# Antibody Fv designs against the DNA-directed RNA polymerase subunit omega from Clostridia

Target sequence: MRQPSLDILMGKMESKYALVVAAAKRARLLTDGAETLINVTPNEANKPVSIALEEIAAGKINVESPKGGIK

Starting Fv, numbered sequentially along each chain: VH: DVQLQESGPSLVKPSQTLSLTCSVTGDSVTSQYWSWIRKFPGNRLEYMGFVSSSGSTLYNPSLKSRISITRDTSKNQYYLDLNSVTTEDTATYYCANAAGVYWGQGTLVTVSA VL: DIVLTQSPATLSVTPGNSVSLSCRASQSIDDFLHWYQQKSHESPRLLIKYVEIYNSGIPSRFSGSGSGTDFTLSINSVETEDFGMYFCQQSYLFIRTFGGGTKLEIK

Predicted complex (target, then binder):
Amino acid sequence: MRQPSLDILMGKMESKYALVVAAAKRARLLTDGAETLINVTPNEANKPVSIALEEIAAGKINVESPKGGIK
Amino acid sequence: DVQLQESGPSLVKPSQTLSLTCSVTGDSVTSQYWSWIRKFPGNRLEYMGFVSSSGSTLYNPSLKSRISITRDTSKNQYYLDLNSVTTEDTATYYCANAAGVYWGQGTLVTVSA
Amino acid sequence: DIVLTQSPATLSVTPGNSVSLSCRASQSIDDFLHWYQQKSHESPRLLIKYVEIYNSGIPSRFSGSGSGTDFTLSINSVETEDFGMYFCQQSYLFIRTFGGGTKLEIK
Repeated sequence: MRQPSLDILMGKMESKYALVVAAAKRARLLTDGAETLINVTPNEANKPVSIALEEIAAGKINVESPKGGIK
Repeated sequence: DVQLQESGPSLVKPSQTLSLTCSVTGDSVTSQYWSWIRKFPGNRLEYMGFVSSSGSTLYNPSLKSRISITRDTSKNQYYLDLNSVTTEDTATYYCANAAGVYWGQGTLVTVSA
Repeated sequence: DIVLTQSPATLSVTPGNSVSLSCRASQSIDDFLHWYQQKSHESPRLLIKYVEIYNSGIPSRFSGSGSGTDFTLSINSVETEDFGMYFCQQSYLFIRTFGGGTKLEIK
């Protein structure tokens, strides 16, 4: 799976910083054994950051920031 | 506390299937991702693959289609099957959780005629 | 895939002195780099996860730094129980890879 477009991701968030933080936090959870929130294709199955970005693009991750954090 | 213990044969003949069991206590085998790792003579570690909490698997491509990781939720165990072994599969095999916090003690498996 | 190169292969140190162990990745792995200790006849022990985050019960004399491709494990004032093998591991991919290890031995 190719990475979701930056335009879609930025449309769901106000800043590139919030996106980076959200993706990194979610990727760590996936690496540590959290279940995926999307159907994972073979092309992205080995890459937690790619899955995290797809989850954010699909609106599955609640990204709420007093100053750019995530839930 | 979570404890993992490997069990299975210590000697396997070439071309046979190496089969190991990891018994999990203190946590459910469905609660996180569970892995197999092996250490070859000479201190080289190889991550073999995992089974996720939903039962999905992902395997190291270096093992091609020889590897299978399965689980039995009623026994709280997960398993490694490695088909068509050769002497190059001689290693100490570990079970561990995906985060690498909990490890079994390791079991040496020798592949020899 | 992602190759981790550890240097030096062997590091001899007198207890009380400080050392640094290097791990270099063949491509950026962001901060998905972890450090393990393995003593003879023991299983690997997770020391530090995600470059700088301590696993439970790990002494503060261990610390990690780095990002991207270059990572360092530092041991301030090495103690006799610290001798053994040290491995770095990446989890940027679900299929992890390990470095070749650094042996920390008494000088």

Nothing here rests on measurement: all structures and binding effects are predicted.

## VL Y50F and VL L93I

Together, VL Y50F and VL L93I are predicted to disfavor binding relative to the starting Fv, which remains the template. VL Y50 hydrogen bonds to target D32 and the backbone of target R28. Phenylalanine still lies against both but lacks the hydroxyl for those bonds. VL L93 rests on target N46 and K47, whereas isoleucine only grazes K47 and P48, and neighboring VL F94 loses target L30. Either mutation could be responsible.

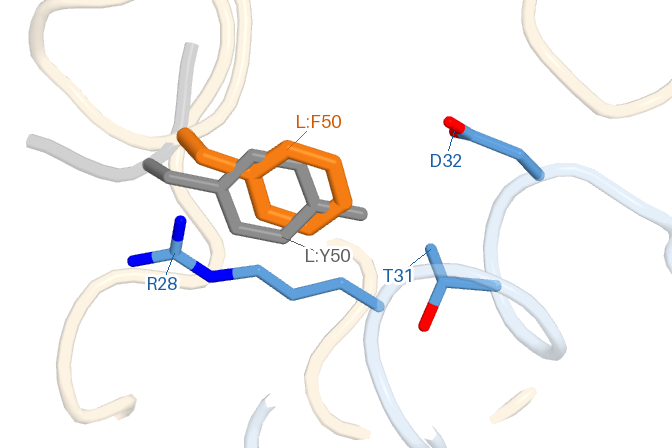
VL Y50F beside target R28, T31 and D32, with the old side chain gray, the new one orange and target residues blue. Each close-up shows one of several predicted models, with close polar atoms joined by dashes; the text counts only contacts that most of the models share.

## VH L58I and VL F94L

Relative to the template, the design with VH L58I and VL F94L is predicted to bind far worse. VH L58 touches target A45 and N46, while VL F94 spreads across target L30, A45, N46, P48 and I51. The mutant cannot be placed reliably on the target. Leucine may be too small to replace the ring, though the two mutations are not separated.

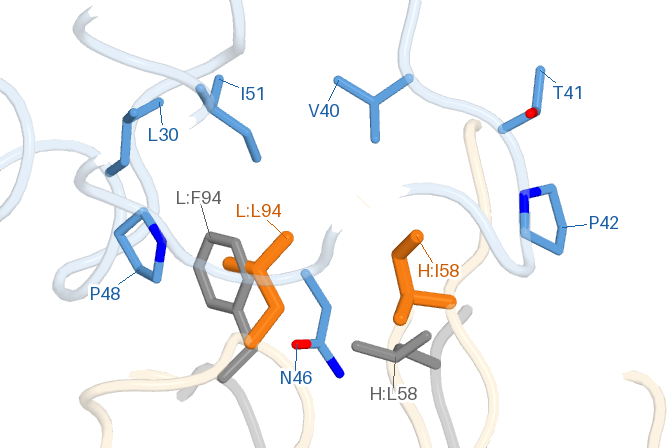
VL F94L and VH L58I, with target residues including L30, P42, N46, P48 and I51.

## VL R96K

Swap in VL R96K and the Fv becomes a stronger predicted binder, and the new template. In this CDR-L3 position, both arginine and lysine hydrogen bond to the backbone of target T31. With lysine, VL Y50 and VL S91 also reach T31, although VL L93 and VL F94 give up some contact with target N46. The slimmer side chain may let VL settle closer around T31.

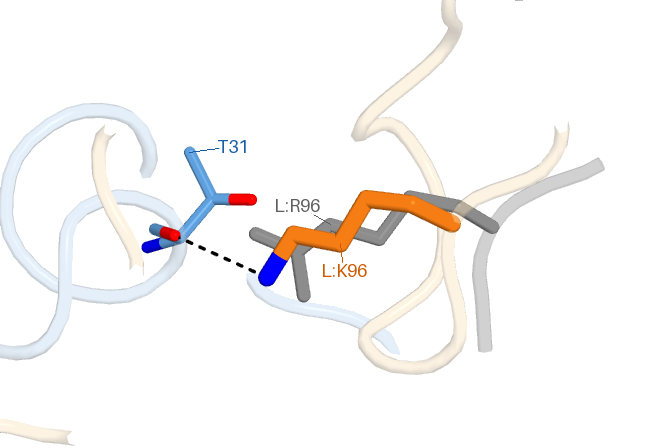
VL R96K next to target T31.

## VL Y50E and VL F94T

For VL Y50E with VL F94T, the predicted outcome is a large loss of affinity, so the template stays. The mutations remove the ring lying on target R28, T31 and D32 and the ring covering the patch around target L30, P48 and I51. No dependable pose emerges. Glutamate could be repelled by target D32, and threonine offers little nonpolar surface.

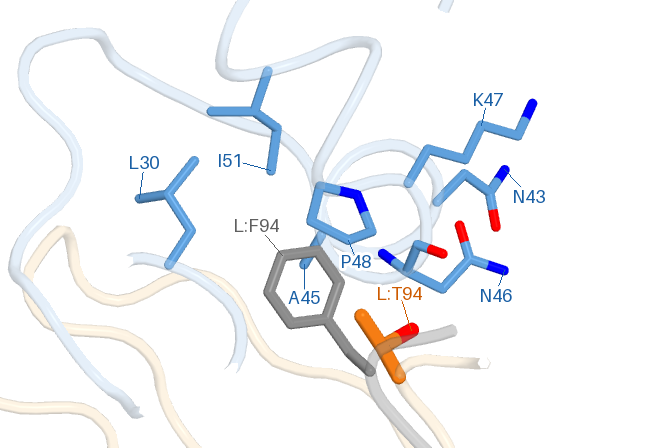
VL F94T among target residues including L30, N46, K47, P48 and I51.

## VL K96Q

VL K96Q strongly disfavors predicted binding and is dropped. Lysine donates a hydrogen bond to the backbone of target T31, while the glutamine design has no trustworthy placement. Since both arginine and lysine support an interface, positive charge probably matters here, perhaps because carbonyls near the end of a helix attract cations.

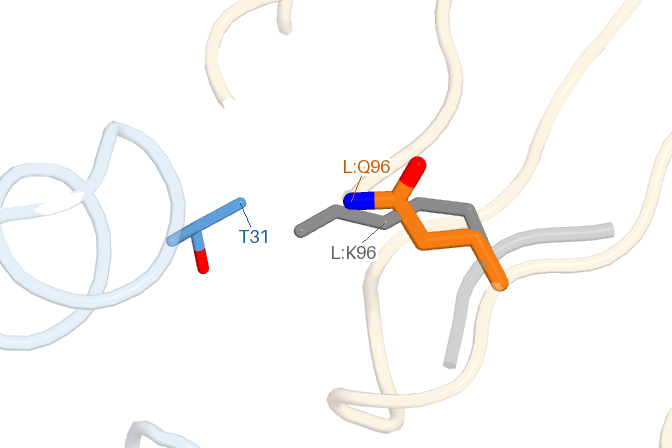
VL K96Q next to target T31.

## VH Y33R and VL L93N

Compared with the template, VH Y33R with VL L93N is expected to bind better, and both mutations are carried forward. VH Y33 lies along target G33, A34 and E35, hydrogen bonding to the last two. Arginine keeps the G33 contact and the A34 backbone bond, releases E35, and adds a bond to the backbone of target L30. Its several donors suit a row of carbonyls.

VL residue 93 only skims the target before and after, and VL Y50 and VL S91 lose target T31. The arginine is the more plausible source of the gain, but it is not tested alone.

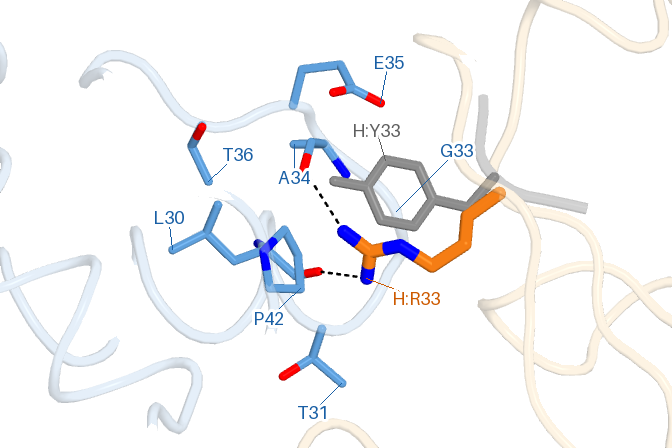
VH Y33R with target residues including L30, G33, A34 and E35.

## VH V29I

Swap in VH V29I and the Fv is predicted to bind much like the template, which is kept. Neither side chain at this CDR-H1 position makes lasting contact with the target. Elsewhere, VL F94 regains target L30 without evident benefit.

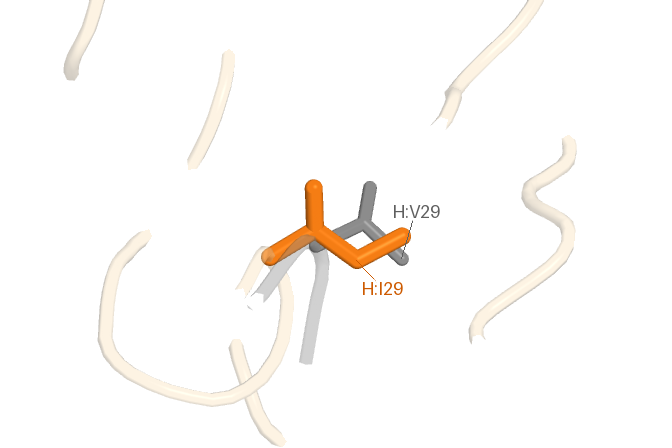
VH V29I, with no target residue near enough to be drawn.

## VL F32I

For VL F32I, the prediction is a large drop in affinity, and the mutation is discarded. The CDR-L1 phenylalanine sits against target A27, R28 and V49, bridging two helical segments. With isoleucine, no credible complex is found. A shorter, branched side chain probably cannot cover the same surface as the flat ring.

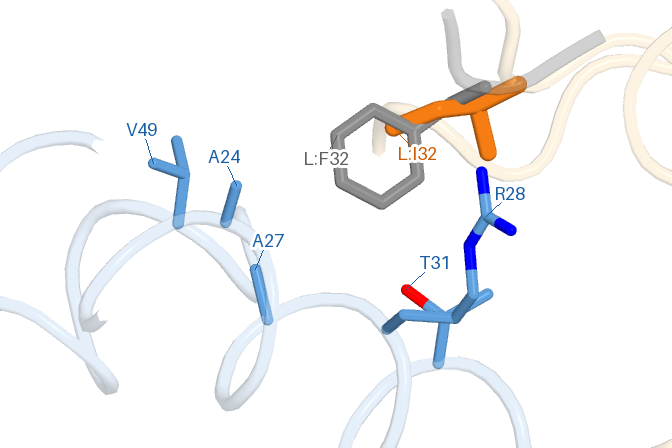
VL F32I facing target A24, A27, R28, T31 and V49.

## VH S53P and VL I53F

VH S53P and VL I53F together are predicted to disfavor binding heavily, and neither is kept. VH S53 makes a backbone hydrogen bond to target E35, and VL I53 only brushes target R28. The mutant's pose is uncertain. Proline has no backbone NH to donate and may reshape CDR-H2, but harm from the bulkier phenylalanine cannot be excluded.

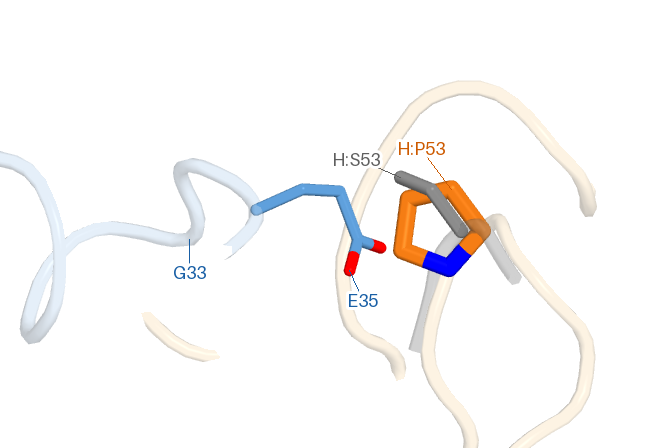
VH S53P near target G33 and E35.

## VH S53R and VL F94W

Relative to the template, the design with VH S53R and VL F94W is computed to bind better, and it takes over as template. VH R53 holds target E35 as serine does, through packing and a backbone hydrogen bond. VL W94 retains target P42, K47, P48 and I51, extends to L30, and hydrogen bonds to N46.

A larger ring with an NH donor seems suited to this nonpolar patch with a polar rim, though the gain belongs to the pair. It comes even as VH S54 loses its backbone bond to target E35 and VH P61 leaves target E44.

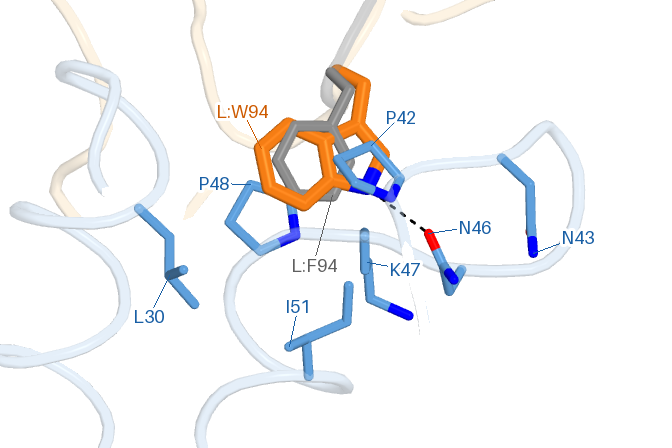
VL F94W with target residues including L30, P42, N46, P48 and I51.

## VH Q32H and VL W94F

Introduce VH Q32H and VL W94F and the Fv ends up a weaker predicted binder, leaving the template unchanged. VH residue 32 has no stable target contact in either form. Returning to VL F94 gives up target L30 and the hydrogen bond to target N46, while VH R33 loses its bond to the target A34 backbone. The cost could come from the smaller ring or from histidine disturbing its neighbor.

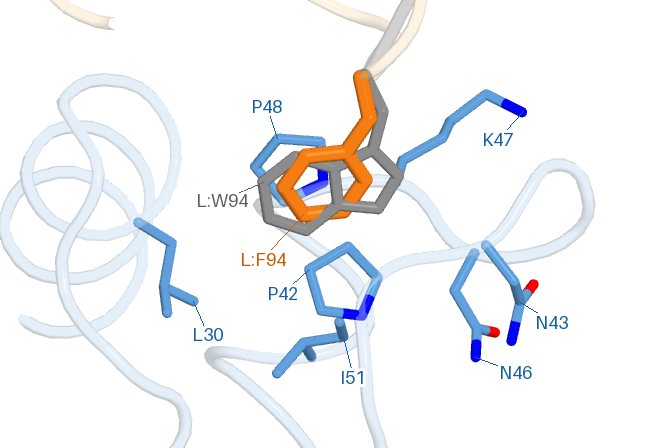
VL W94F with target residues including L30, P42, N46 and I51.

## VH L58P

For VH L58P, the computed outcome is a severe loss of affinity, so leucine stays. In the template it lies against P42 and N43 of a target loop, whereas the proline design yields no reliable pose. Proline probably both removes that packing and distorts the local VH backbone.

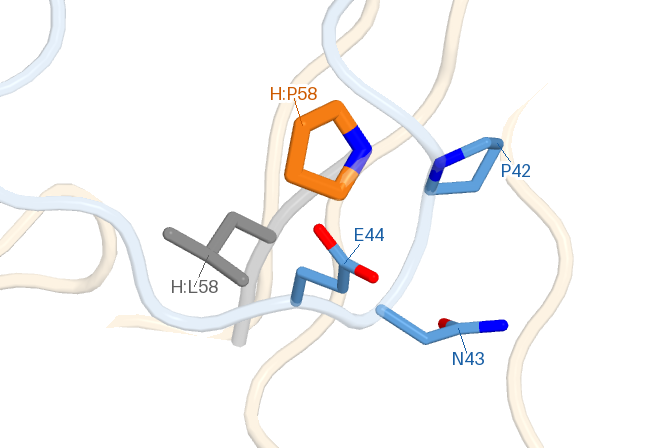
VH L58P beside target P42, N43 and E44.

## VL V51T

VL V51T has a roughly neutral influence on predicted binding and is not adopted. Neither valine nor the similarly shaped threonine engages the target consistently, so the added hydroxyl appears to matter little at this CDR-L2 position.

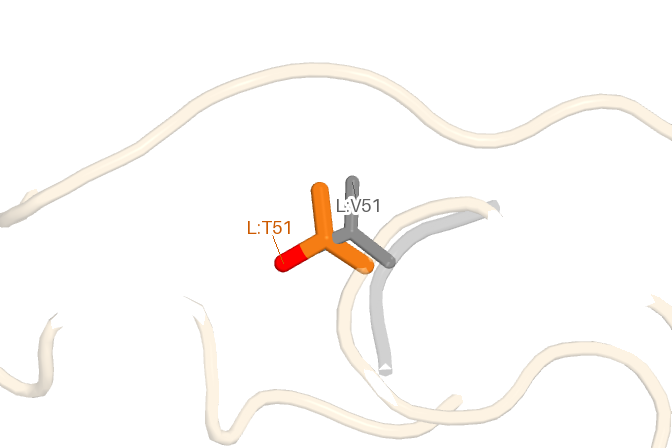
VL V51T, with no target residue close enough to appear.

## VL I53P and VL W94F

Against the template, VL I53P with VL W94F is expected to bind about the same, and the template is retained. Proline loses only a glancing contact with target R28. VL F94 lacks the hydrogen bond to target N46 but here still reaches L30. Meanwhile, VL K49 gains a salt bridge to target D32, VH P61 meets target E44, and VL F32 trades target V49 for T31. These shifts may offset the smaller ring, or tryptophan's own advantage may be modest.

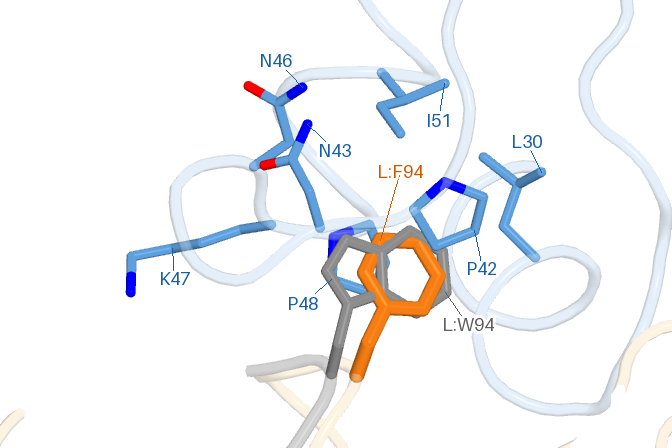
VL W94F with target residues including L30, N46, K47 and P48.

## VH F50N

Swap in VH F50N and predicted binding weakens, so the template keeps phenylalanine. The ring contacts target P42, while asparagine finds no steady partner. VH R33 also loses its bonds to the backbones of target L30 and A34, suggesting that the ring helps position the arginine. New contacts from VL F32 and VL Y50 to target T31 apparently do not compensate.

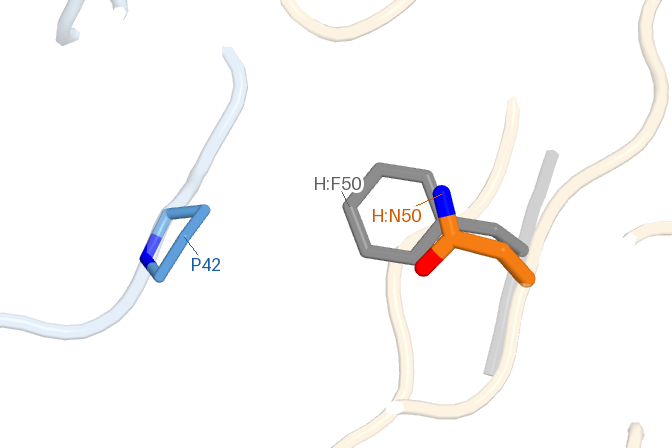
VH F50N next to target P42.

## VH Y33R and S53R with VL L93N, F94W and R96K

The best design overall carries these five mutations. It has a confidently modeled interface and is predicted to bind far better than the starting Fv.

Final sequence: VH: DVQLQESGPSLVKPSQTLSLTCSVTGDSVTSQRWSWIRKFPGNRLEYMGFVSRSGSTLYNPSLKSRISITRDTSKNQYYLDLNSVTTEDTATYYCANAAGVYWGQGTLVTVSA VL: DIVLTQSPATLSVTPGNSVSLSCRASQSIDDFLHWYQQKSHESPRLLIKYVEIYNSGIPSRFSGSGSGTDFTLSINSVETEDFGMYFCQQSYNWIKTFGGGTKLEIK

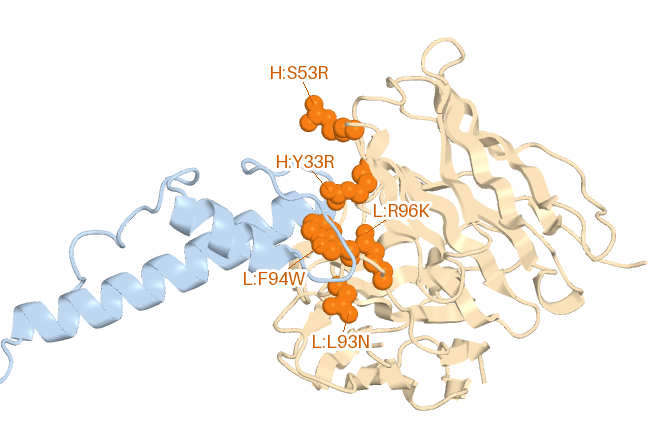
The whole final complex, with the target pale blue, the binder pale orange and side chains that differ from the start as orange spheres.

## What this target wants from a binder

The predictions favor aromatic rings at the main packing sites. VL 94 takes tryptophan, or in some settings phenylalanine, against target L30, P42, P48 and I51. VL F32 covers target A27, R28 and V49, and VL Y50 both packs against and hydrogen bonds to target R28 and D32. VH F50 and the aliphatic VH L58 meet the target loop at P42.

They also favor positively charged donors facing the target backbone from L30 to A34: lysine at VL 96 and, on evidence from a paired mutation, arginine at VH 33. VH 53 bonds to target E35 through its backbone as either serine or arginine. VL D31 forms a salt bridge with target R28, though its contribution is untested.

The predictions argue against glutamine at VL 96, isoleucine at VL 32, asparagine at VH 50 and proline at VH 58. Paired mutations also caution against proline at VH 53, nonaromatic residues at VL 94 and replacing VL Y50. Conservative changes outside the contact surface, at VH 29 and VL 51, make little predicted difference.